Engineer: The target is an XRE family transcriptional regulator.

Target sequence: MNYENVKDALKELVALNSPGTTFGKVSTITDSGVKTGKRKFEVKDLQESNYELLANVCDLLGMSEIYLDDGEE

Starting minibinder: SLKLEPGEQPVIDEEGKPIKKSELIDRLGDQAFKLLYERHRDEIPIGATIFFHLQKDRVNAIVLYEDKNGRQVKSYYIPASEIKGYEEFLN

Folding the sequences together gives this model.
Amino acid sequence: MNYENVKDALKELVALNSPGTTFGKVSTITDSGVKTGKRKFEVKDLQESNYELLANVCDLLGMSEIYLDDGEE
Amino acid sequence: SLKLEPGEQPVIDEEGKPIKKSELIDRLGDQAFKLLYERHRDEIPIGATIFFHLQKDRVNAIVLYEDKNGRQVKSYYIPASEIKGYEEFLN
Repeated sequence: MNYENVKDALKELVALNSPGTTFGKVSTITDSGVKTGKRKFEVKDLQESNYELLANVCDLLGMSEIYLDDGEE
Repeated sequence: SLKLEPGEQPVIDEEGKPIKKSELIDRLGDQAFKLLYERHRDEIPIGATIFFHLQKDRVNAIVLYEDKNGRQVKSYYIPASEIKGYEEFLN
């Protein structure tokens, strides 16, 4: 995700993590554009979205070292 | 004659028929996928993972994929008014 400001990124984080949140099943796009592989939503799916949003916030605040391995800015 | 397992919730669909809430949610997701693909197929690479966050007034279609720049996550919003059965899901 690539939000232009912290407020928009935080709004999405609040929405995604609101109590009583409902997610549908997870699918994958194939070579022919046909949806396949309907599976139950798992914690890892939310974690991937949260991680990218949190990384976006870190970048906007000049704090990218929080998610970088070697602590670079 | 709707048979429910323990913990399952019944709902009435937009045609007045009893169904499982999980089945209604699946129908909402299928409609959202169709609209997402019709509108944004050129932006969605083969192999992308797609799931739907059902919010009060809209669906957030979340698309995850990896490209040369790393992991990418994109959100596409579909208004609830464009999806049949959404009011029934909210109740």

Analyst: All structures and outcomes here are computed predictions, and no affinity is measured.

Engineer: What happens with binder mutations I50→F in strand 3 and S75→L in strand 5?

Analyst: Predicted affinity is essentially unchanged, so the starting design remains the parent. F50 keeps the backbone hydrogen bond to target S27 and extends its packing from target I29 to S27 and K35. L75 bonds through its backbone to target Y3 and rests against E12, but binder N60 loses its bond to that glutamate.

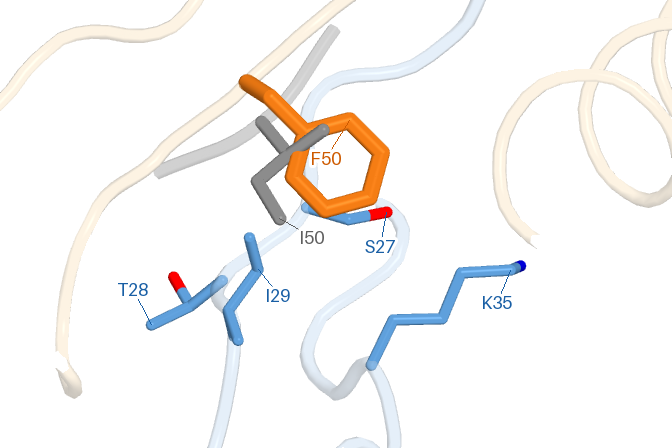
I50→F near target S27, I29 and K35, with the old side chain gray, the new one orange and target residues blue. Each close-up shows one of several predicted models, with close polar atoms joined by dashes; the text goes by what most predictions agree on, which may be fewer bonds.

Engineer: And F33→I in helix 1, with A48→Q in strand 3?

Analyst: Predicted affinity decreases, and the pair is dropped. Binder F33 lies against target I29 and K35, whereas isoleucine only grazes target S27. Q48 preserves the backbone bond to target I29. Lost aromatic packing may contribute, but neither mutation is tested alone.

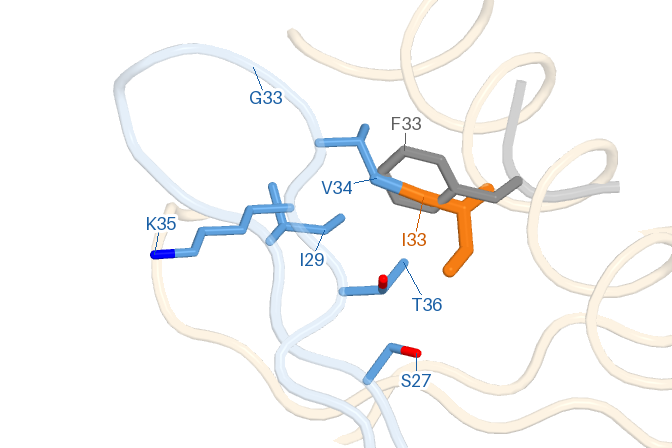
F33→I beside target S27, I29 and K35.

Engineer: What about I25→M in helix 1 and N60→K in strand 4?

Analyst: The modelled interface deteriorates, so the parent stays. K60 replaces a hydrogen bond to target E12 with a salt bridge, while M25 largely gives up isoleucine's packing against target T22. Pairing opposite charges is not enough to make this combination favorable.

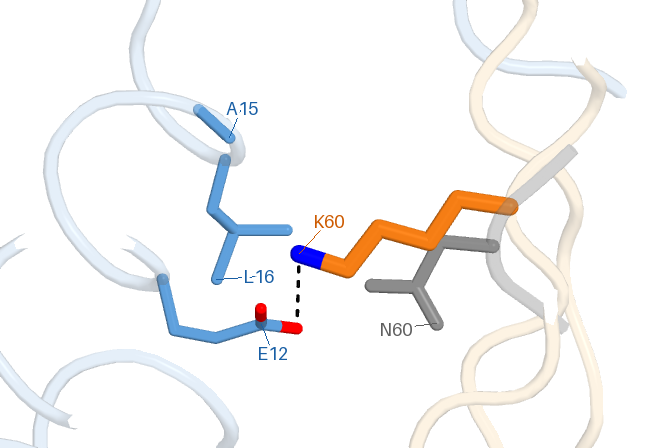
N60→K with target E12, A15 and L16.

Engineer: How does H53→F in strand 3 fare with S75→T?

Analyst: The pair is predicted to be tolerated, without gain, and is not kept. Like histidine, F53 contacts target L16, T21 and F23, and it adds A15. T75 hydrogen-bonds to target Y3. Elsewhere, packing is both gained and lost.

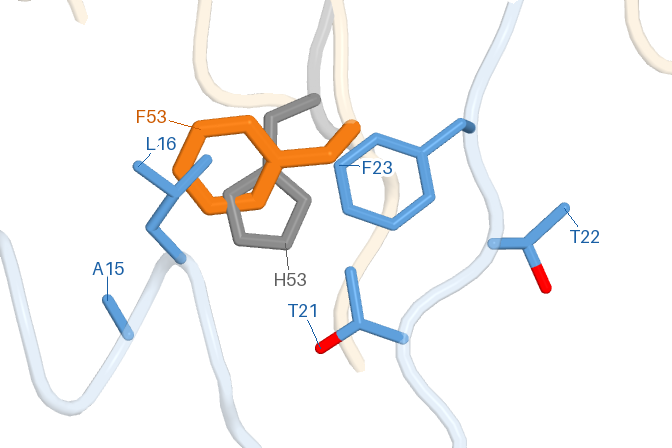
H53→F among target A15, L16, T21 and F23.

Engineer: Suppose strand 3 takes F52→Y and H53→W.

Analyst: The predicted effect is negative, and both are discarded. Y52 retains the backbone bond to target G24. W53 reaches target E12 as well as histidine's partners, while binder N60 loses its bond there and binder D26 switches its salt bridge from target K25 to K38. Tryptophan's bulk may disturb the fit, though tyrosine could also be responsible.

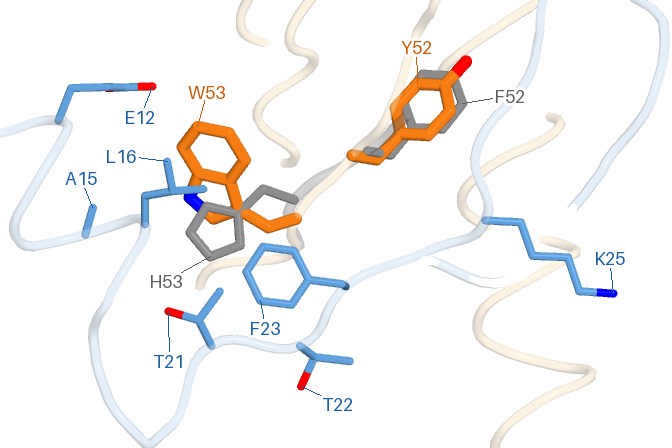
H53→W and F52→Y near target E12, L16, F23 and K25.

Engineer: What do F33→M and S75→M do?

Analyst: Predicted affinity holds steady, leaving the parent in place. M33 loses the ring's contacts with target I29 and K35, while M75 settles against target E12 and binder V73 gains contacts with target N2 and L53. Either these gains compensate, or the ring is dispensable.

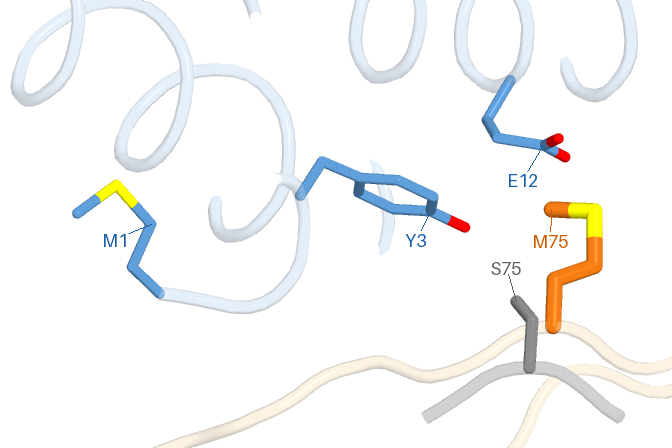
S75→M beside target M1, Y3 and E12.

Engineer: And F33→Y with A48→R?

Analyst: The predicted effect is neutral, so neither carries forward. Tyrosine keeps the ring's packing and adds hydrogen bonds to target T30 and the S32 backbone. R48 makes the same backbone bond as alanine. The contacts do not explain the lack of benefit.

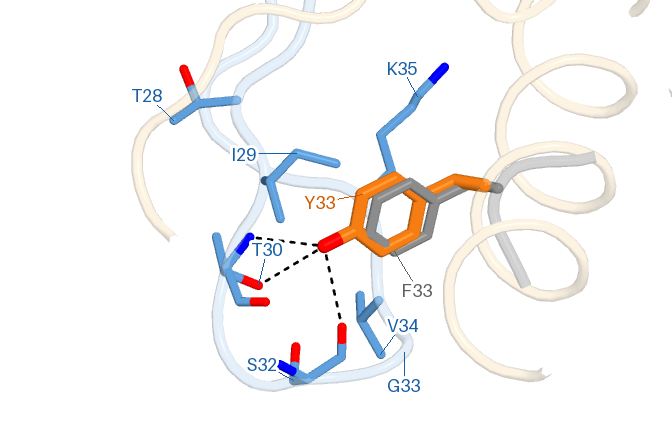
F33→Y with target I29, T30, S32 and K35.

Engineer: What about F51→H in strand 3 and Y77→R in strand 5?

Analyst: Predicted affinity stays about level, and the parent stands. H51 still meets target V26 and F41 but lets go of F23 and D45. R77 loses tyrosine's hydrogen bond to target E12. New bonds from binder Q55 to target A15 and T21 may offset this.

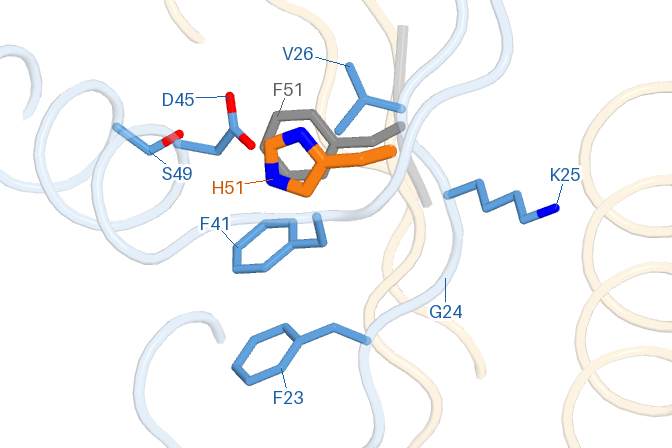
F51→H near target F23, V26, F41 and D45.

Engineer: How about F51→I together with H53→F?

Analyst: This variant is predicted to be tolerated but no better, and is set aside. I51 retains target V26, F41 and D45, losing F23, while F53 covers the same residues as histidine. Position 51 apparently can manage without an aromatic ring.

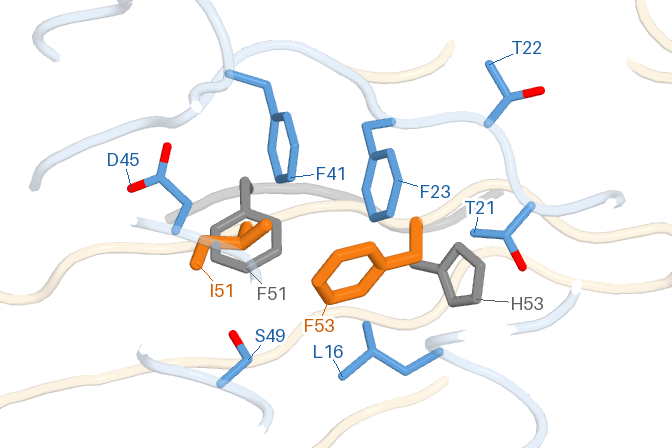
F51→I and H53→F among target L16, F23, F41 and D45.

Engineer: What follows from L54→F in strand 3 with S75→T?

Analyst: Predicted affinity increases, and this variant becomes the parent. F54 keeps leucine's backbone bond and packing with target T22 and also reaches F23. Where serine only brushes target E12, T75 packs against it and forms a hydrogen bond, as binder N60 loses its own. Threonine offers both a methyl and a hydroxyl, but it brings no gain alongside H53→F, so the credit stays with the pair.

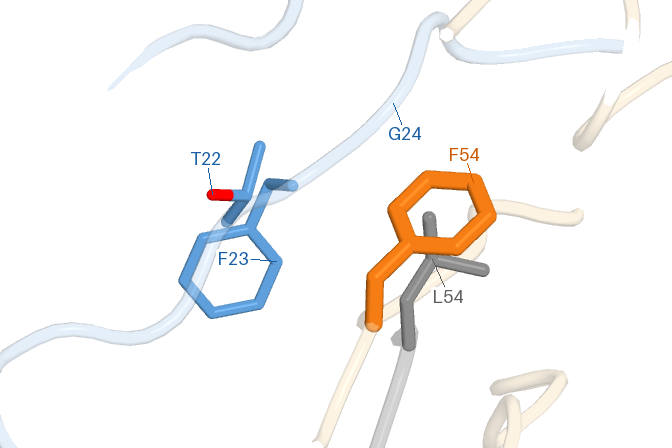
L54→F beside target T22, F23 and G24.

Engineer: And A48→V with F89→D in helix 2?

Analyst: That is predicted to be damaging, so neither is kept. V48 preserves the backbone bond to target I29. Binder F89 leans on target T22, whereas aspartate finds no lasting partner. Exchanging a hydrophobic ring for a charge is a plausible cause, though it is not isolated.

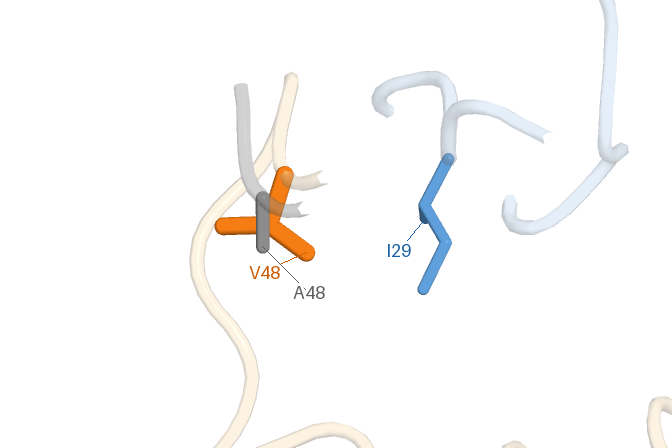
A48→V next to target I29.

Engineer: What happens with F52→T and H53→A?

Analyst: There is little change in predicted affinity, and the parent remains. T52 maintains the backbone bond to target G24. A53 touches target F23 but loses L16 and T21. Binder Q55 picks up a hydrogen bond to T21, perhaps replacing histidine's.

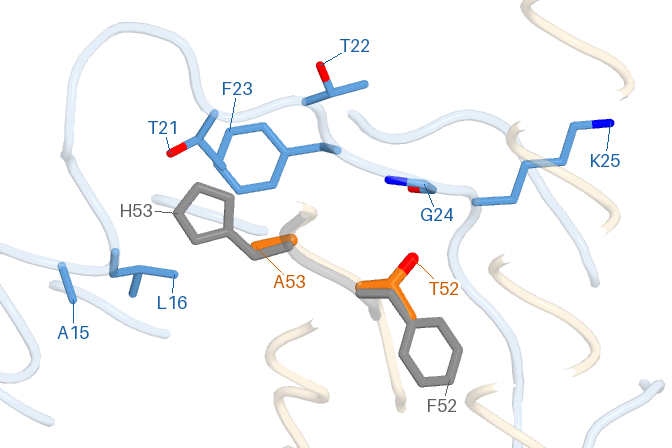
H53→A and F52→T near target L16, T21, F23 and G24.

Engineer: What about H53→Q alone?

Analyst: The modelled interface improves, and Q53 joins the parent. Glutamine keeps histidine's packing against target L16, T21 and F23 and its bond to T21, adding hydrogen bonds to the backbone of target A15 and L16. Its flexible amide probably reaches groups that the rigid ring cannot.

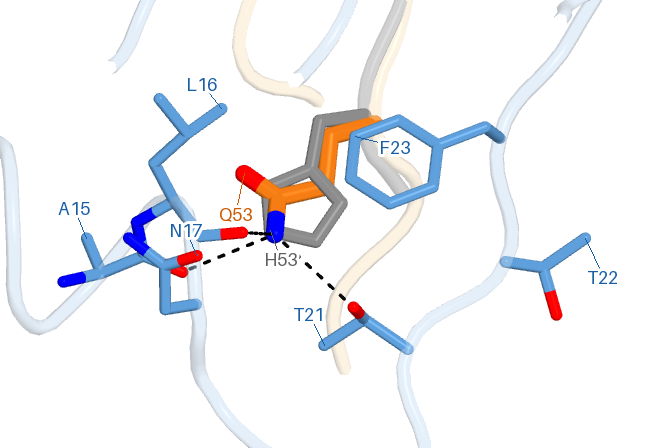
H53→Q among target A15, L16, T21 and F23.

Engineer: And Q55→F in the loop after strand 3, with Y76→F in strand 5?

Analyst: The combination is predicted to be advantageous and becomes the parent. F55 trades glutamine's hydrogen bond to target A15 for packing against it, and still contacts T21. Binder F54 loses target F23. Neither residue at binder position 76 steadily touches the target, so nonpolar contact at 55 is the more visible explanation, though F76 could act indirectly.

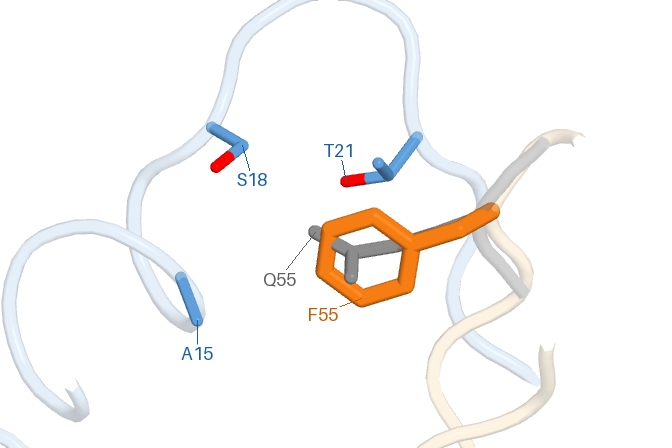
Q55→F with target A15, S18 and T21.

Engineer: How do Q53→N and F54→L compare?

Analyst: Predicted affinity is about the same, so the parent is retained. The shorter N53 still bonds to target A15 and T21 but loses L16, while L54 regains packing against target T22. Phenylalanine at 54 seems unnecessary in this setting.

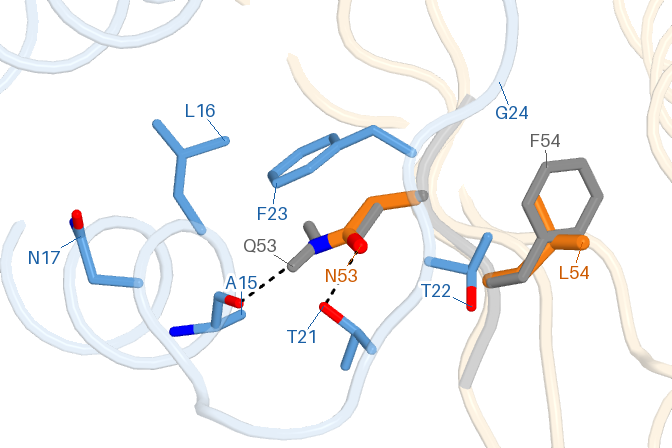
Q53→N and F54→L near target A15, L16, T21 and T22.

Engineer: What about A48→H with F54→Y?

Analyst: The predicted effect is negligible, and neither is adopted. Both keep their backbone bonds and add packing, H48 against target I29 and Y54 against target T22. Binder Y37 and I44 lose their hold on I29, however, which may cancel the gain.

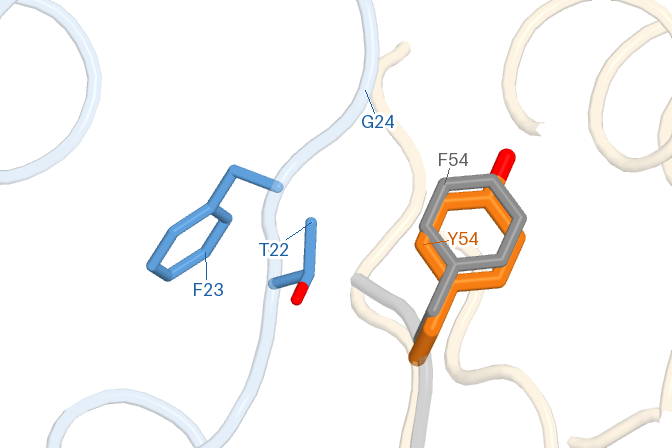
F54→Y beside target T22, F23 and G24.

Engineer: Which design is best overall?

Analyst: The one carrying H53→Q, L54→F, Q55→F, S75→T and Y76→F. Its modelled interface is far better than the starting one and is predicted with confidence.

Final sequence: SLKLEPGEQPVIDEEGKPIKKSELIDRLGDQAFKLLYERHRDEIPIGATIFFQFFKDRVNAIVLYEDKNGRQVKTFYIPASEIKGYEEFLN

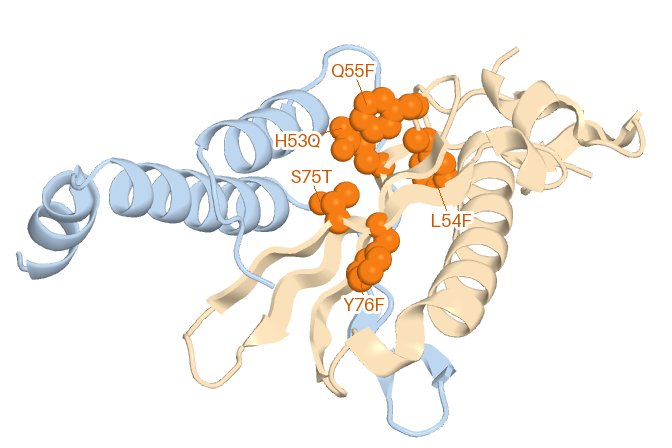
The final complex, with the target pale blue, the binder pale orange and side chains that differ from the start as orange spheres.

Engineer: What does this target want from a binder?

Analyst: The predictions favor a strand whose backbone, at binder positions 47, 48, 50, 52 and 54, pairs with target I29, S27, G24 and T22. Around it, binder F33, Y37 and I50 cover target I29, F51 meets target V26 and F41, and acidic D30 pairs with target K35 and K38.

The clearest preference is glutamine at binder position 53, bonding to the target backbone at A15 and L16. Phenylalanines at 54 and 55, and threonine at 75 facing target E12, are favored within their paired mutations. Keeping binder F89 against target T22 also looks prudent.

The predictions disfavor F33→I with A48→Q, I25→M with N60→K, F52→Y with H53→W, and A48→V with F89→D. Extra contacts alone are a poor guide, since they often leave predicted affinity unchanged.